Nanobody variants against a bacterial GntR family transcriptional regulator

A lysine projects from a helix at the binding site of this bacterial GntR family transcriptional regulator, offering a binder both a charged tip and a hydrocarbon stem. Around it lie hydrophobic side chains and two acidic ones.

Target sequence: MKLMQNSGVPIYQQIADSFKTDILAGRYEQGEFLPSIRGLAKDLKISVITTMKAYEQLADEGLITAAQGKGFYVNAQDSEMIKEQHLRKVEESLTDAIAAAEVAGISNDELKGMLEALLEVDK

Starting nanobody (VHH): QLQLVESGGGLVQAGGSLRLSCTASGSIDAAGWFRQGPGKEREFVAGIGWSGRITYYVDSVKGRFTISRDNAKNTLYLQMNSLKSEDTAVYYCAAEAADDWLDLLHWGKGTRVTVSS

Computed backbone of the complex, before any changes:
């Protein structure tokens, strides 16, 4: 992962956001361990304290669980949280398409027709 | 800005115990203890999250040292049991301020622990 100093986002938050994205995208399986706190801190050249703060936030959000003496493993994902994320992505994509259609002078009816045609291609 | 003051260091015989305290001038988030032995680089010893729910220890102190905190007193503790001569070091408290978005660690001046054999 790439960390941005002076980005207006604390380093620990950038770490937490990166793992959250990867977990919800399925890049970690349920029960898979995240990198060790010490290993991650060394790899990112940051303090162990900052890494702990990031993992504490992920745990507080229910994404990971501490296994005493073993590290942190990825929890079973909440199906409603995953559904909400996918719905948000669909809404964002549709909003972008609506904005592009307005710039291009495409009417709402034309846009609906375009969507219907695209849905037919996948059949 | 955030000030950290360690106390509780001293001379102790091998196998003995000491309890270190670190009092902060304000609220702290994640915090921990580091140590620097004679002729060695500073190394991490133990860390604790804001809630106290998450702790982490270097392998050489697991089972012997216990980190804890009292957020009402802005105080961090390190209980050191079964002390060994290799635990001889200056112990430093380090923490991130609760209201500081810069991710800067603040450090105390250290407290000396000497373990005699």

That lysine is target K53. Numbering runs sequentially along each chain, not by an antibody scheme. Nothing here is measured: all structures and changes in binding are a model's predictions. Each mutant is built on the running best, initially the starting nanobody, and compared with it.

1. Q: What does G47S do in the nanobody's framework? A: Computed binding goes down. The glycine only grazes target I49 and M52, and the serine mutant cannot be placed reliably on the target. There may be too little room here for even a small polar side chain.

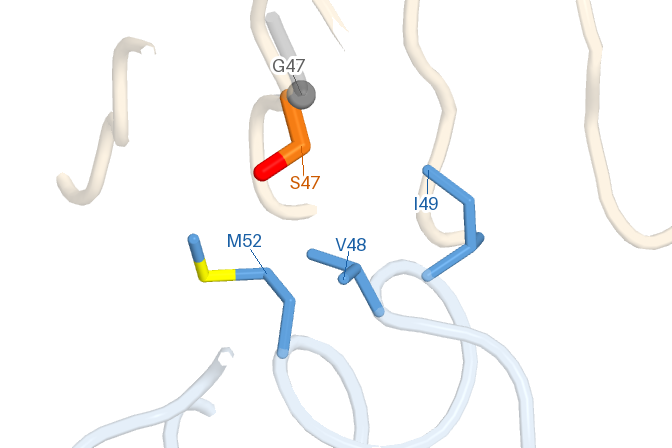
G47S beside target V48, I49 and M52, with the old side chain in gray, the new one in orange and target residues in blue. Here and below, any dashes link polar atoms that lie close in one sampled model; a bond that most other predictions lack is treated as absent in the text.

2. Q: What happens with W101P, in the third binding loop? A: Computed binding holds about level. Tryptophan brushes target P10, proline brushes V9 and P10, and binder E96 gains packing against target T50. The large ring seems to contribute little, and the running best stays as it is.

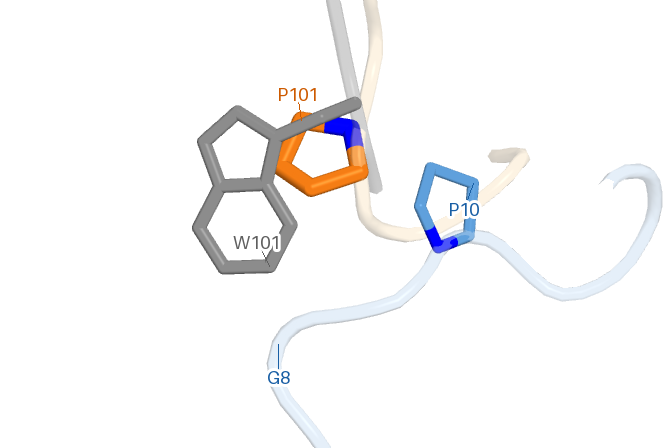
W101P near target G8 and P10.

3. Q: How does Y56H, a change to a smaller ring, fare? A: There is little change in computed binding, so tyrosine stays. Both rings rest against target I37, R38 and M52, which may be why one can stand in for the other.

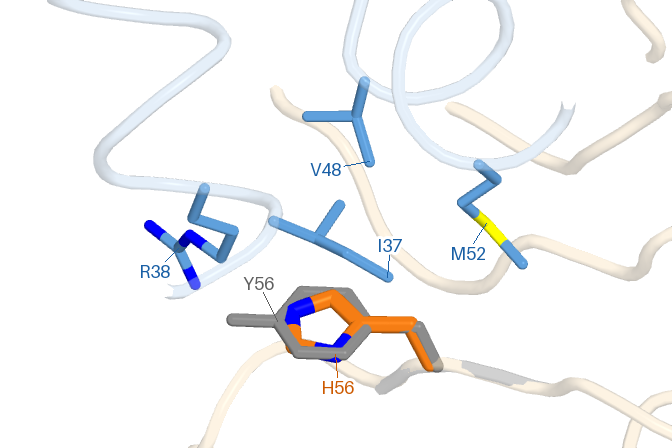
Y56H with target I37, R38, V48 and M52.

4. Q: What comes of combining A31V, G49R and W101S? A: Together they send computed binding down. Beforehand, binder A31 lightly touches target I49, G49 skims target M52 and E56, and W101 grazes target P10. The mutant has no dependable bound model. Enlarging two small residues could crowd the interface, but no single mutation can be blamed.

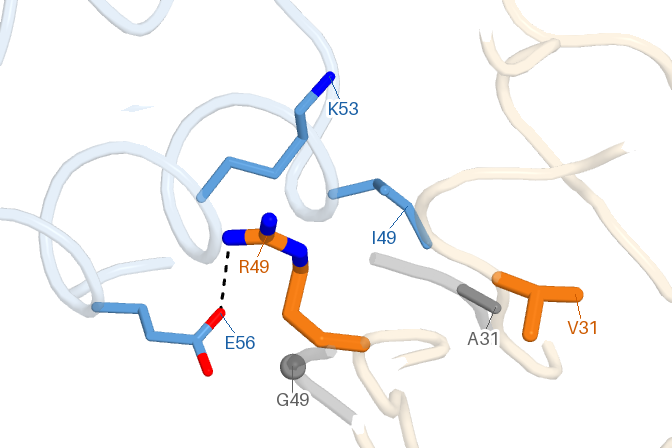
G49R and A31V with target I49, K53 and E56.

5. Q: What if E96G removes the side chain at the base of the third loop? A: Computed binding is about the same, and the mutation is not kept. Glutamate makes a hydrogen bond to target T50 and a salt bridge to K53, while glycine has no lasting contact. Those polar bonds may only just repay the cost of taking a charge out of water.

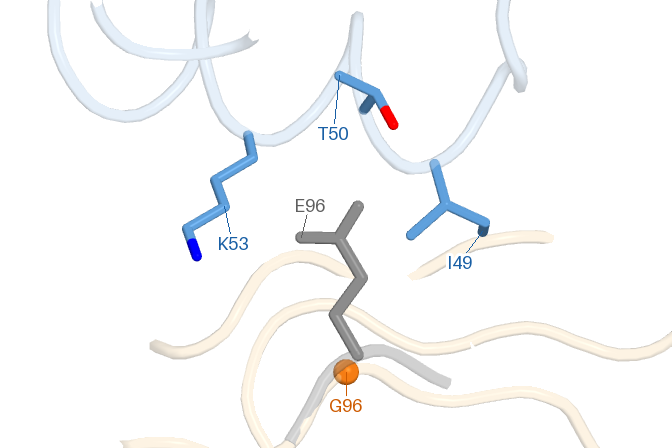
E96G beside target I49, T50 and K53.

6. Q: How do R53D, I54L and W101Y behave together? A: They leave computed binding roughly unchanged, and none is carried forward. Binder position 53 loses its salt bridge to target D60. L54 keeps isoleucine's packing against target E56 and F72 and adds M52, while Y101 lies against target G8 and hydrogen-bonds to its backbone. Gains may offset the loss, or each may matter little.

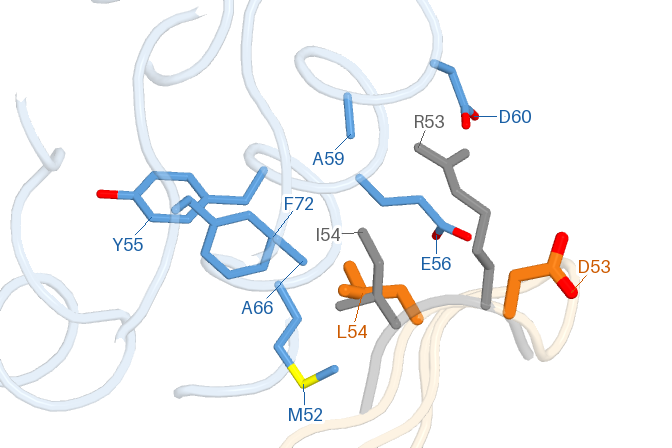
I54L and R53D among target residues including M52, E56, D60 and F72.

7. Q: What about R53W alone, in the second binding loop? A: Down goes computed binding. The arginine pairs with target D60, whereas the tryptophan mutant finds no convincing placement. Since the previous mutant loses that pairing with no net harm, the ring's bulk may matter as well as the missing charge.

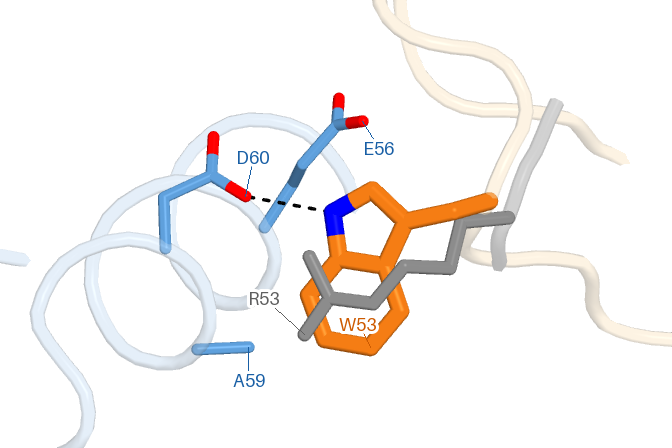
R53W near target E56, A59 and D60.

8. Q: What does D29W do in the first binding loop? A: It brings computed binding down. Aspartate lies against target K53 and forms a salt bridge with it, but with tryptophan the modelled complex is uncertain. A bulky neutral ring is probably a poor substitute for a small acid beside this lysine.

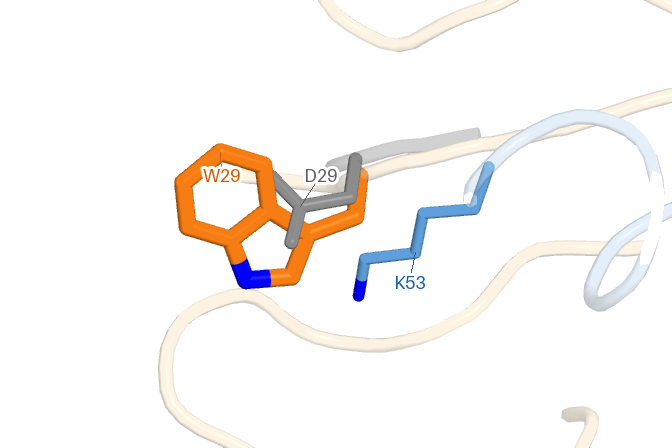
D29W beside target K53.

9. Q: What follows from E96L? A: Computed binding goes up, making this mutant the running best. Leucine trades the polar bonds to target T50 and K53 for packing against I49 and K53. Elsewhere, binder W101 settles against target P10, and binder D29 comes near the like-charged target E56. Because glycine at position 96 makes little difference, the gain probably reflects added hydrophobic contact more than removal of the acid.

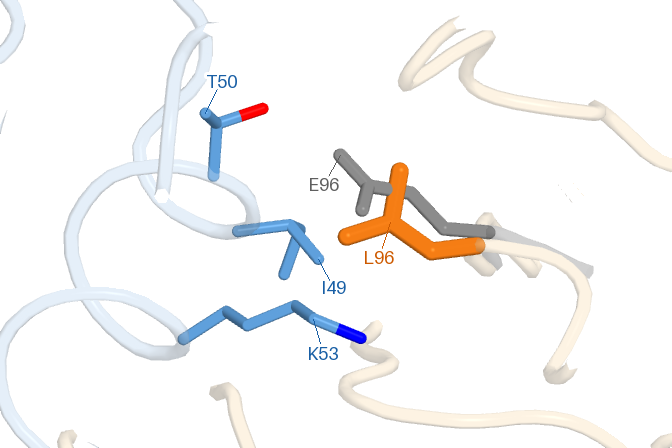
E96L with target I49, T50 and K53.

10. Q: How does the first loop respond to A30L? A: Computed binding goes down sharply. Alanine sits against target K53, and no trustworthy bound arrangement emerges with leucine. The likely reason is a space that fits a methyl group but not a long, branched side chain.

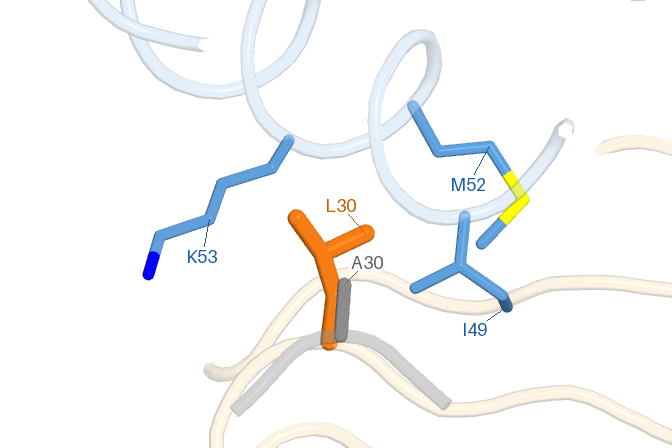
A30L beside target I49, M52 and K53.

11. Q: What is the effect of W50R in the second loop? A: Computed binding goes up, and R50 joins L96 in the running best. Both tryptophan and arginine hydrogen-bond through their backbone to target E56, so the contacts do not explain the difference. A positive charge may suit the acidic patch formed by target E56 and D60.

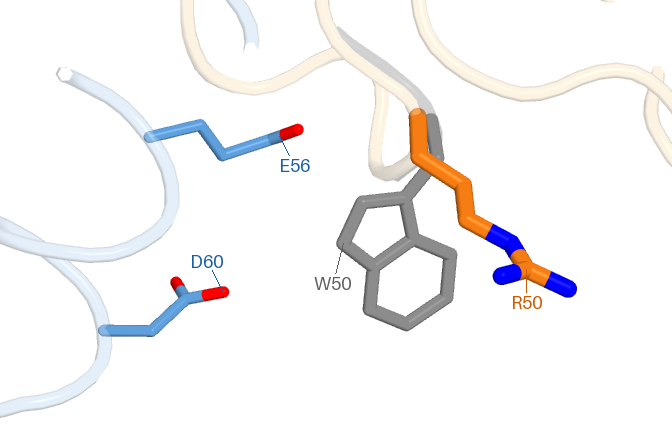
W50R near target E56 and D60.

12. Q: What happens when G52K, Y56L and D103M arrive together? A: The trio takes computed binding up, and all three enter the running best. Binder position 52 has no persistent target contact before or after. L56 keeps tyrosine's packing against target I37 and R38 but not M52. D103 lies against target P10 and I11 and hydrogen-bonds to the I11 backbone, whereas M103 rests on target Y12 and K53. Binder I54 also gains contact with target M52, and binder L102 with target G8. This mutant alone cannot apportion the credit.

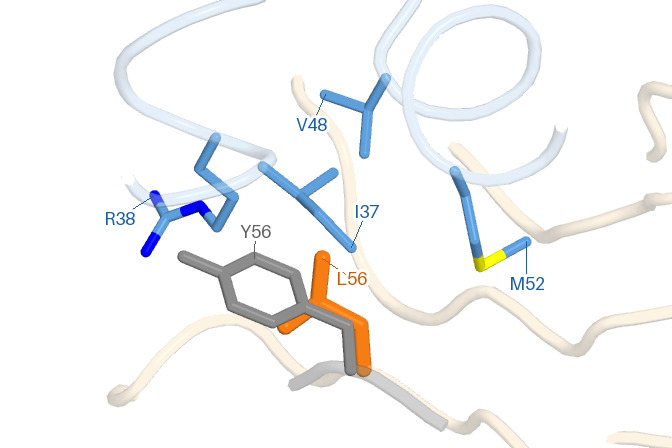
Y56L with target I37, R38, V48 and M52.

13. Q: What if L56Y restores the tyrosine? A: Computed binding goes down, so leucine is preferred in this background and stays. Either residue meets target I37 and R38, but with tyrosine, binder F44 loses its packing against target R38, and binder I54 against target M52. The smaller leucine may let its neighbours sit closer.

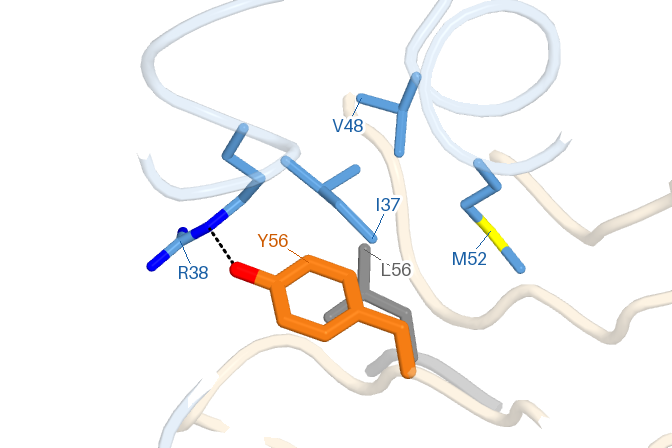
L56Y with target I37, R38, V48 and M52.

14. Q: Where does W101M leave things? A: Computed binding hardly moves, and tryptophan is retained. Both side chains merely skim target P10, although binder V58 loses its packing against target R38. As with proline, position 101 looks peripheral.

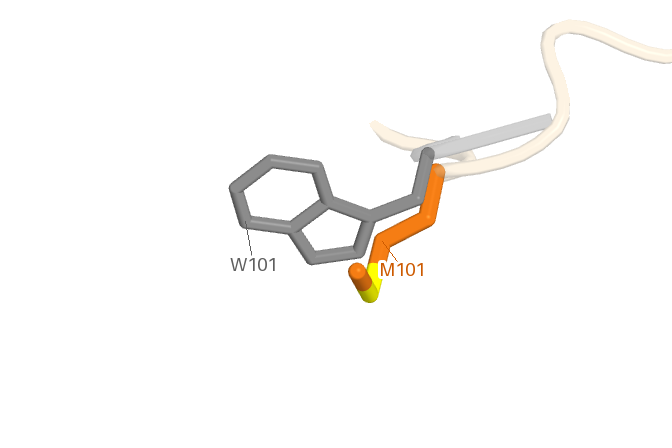
W101M, with no target residue close enough to be drawn.

15. Q: How does a mutant with D29T, L56I and W101R compare? A: Its computed binding goes down. T29 still lies against target K53, but a hydrogen bond replaces the salt bridge. I56 adds target M52 to I37 and R38, and R101 grazes target G8 as well as P10. Binder M103 shifts from target K53 to P10. A looser hold on the lysine is a plausible cause, though none of these mutations is tested alone.

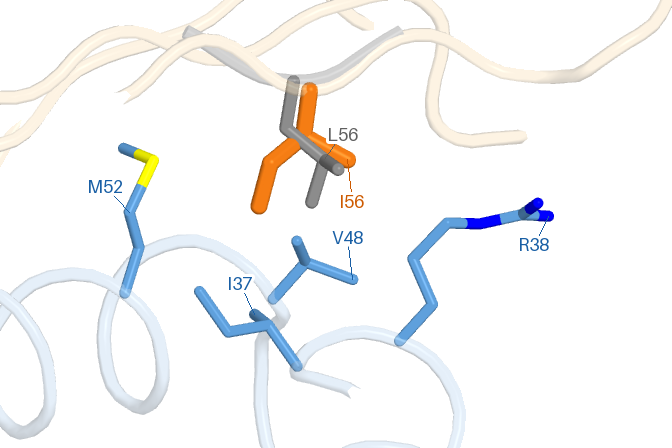
L56I beside target I37, R38, V48 and M52.

16. Q: What does R50P do? A: With proline, computed binding goes down. The backbone hydrogen bond to target E56 gives way to simple packing against that residue. Proline lacks a backbone NH, restricts the loop's shape and removes the positive charge, any of which could contribute.

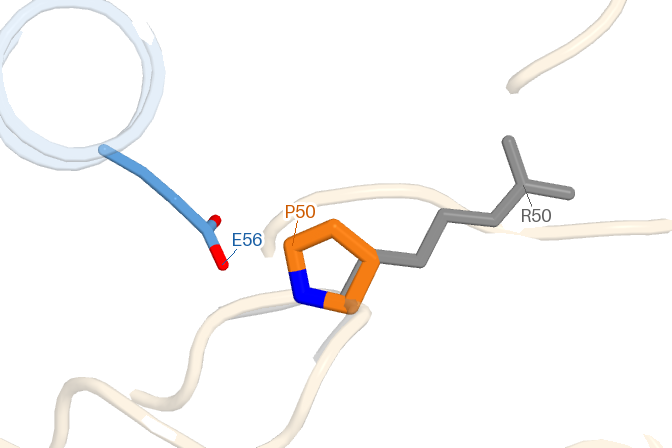
R50P beside target E56.

The best design overall is mutant 12, which carries W50R, G52K, Y56L, E96L and D103M. Its computed binding is far above that of the start, and its interface is predicted with confidence.

Final sequence: QLQLVESGGGLVQAGGSLRLSCTASGSIDAAGWFRQGPGKEREFVAGIGRSKRITLYVDSVKGRFTISRDNAKNTLYLQMNSLKSEDTAVYYCAALAADDWLMLLHWGKGTRVTVSS

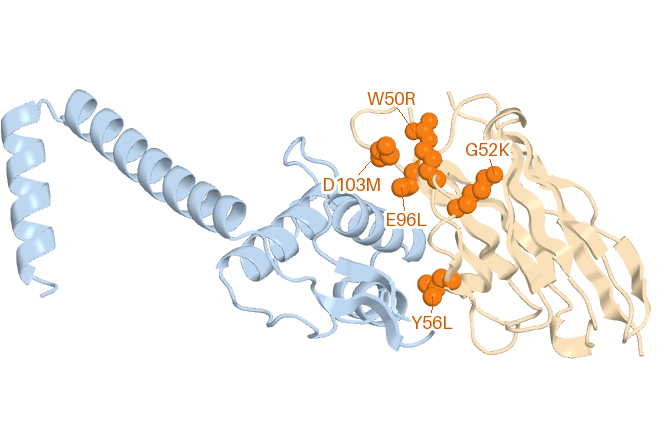
The whole final complex, with the target in pale blue, the binder in pale orange and side chains that differ from the start as orange spheres.

The predictions favor a binder that meets both parts of target K53: an acid at binder position 29 for the charged tip, and nonpolar A30, L96 and M103 packed around the side chain. Binder F34, L96 and L105 cover target I49. Hydrophobic side chains at binder positions 44, 54, 56 and 58 spread over target I37, R38, V48, M52 and F72, with leucine preferred to tyrosine at 56. Along the acidic patch, the favored design has arginine at binder position 50, hydrogen bonds from its backbone and from S51 to target E56, and binder R53 paired with target D60.

Binder position 101 tolerates quite different side chains. The predictions argue against enlarging binder A30 or G47, placing tryptophan at 29 or 53, or placing proline at 50. Less certainly, they also favor keeping binder positions 31 and 49 small.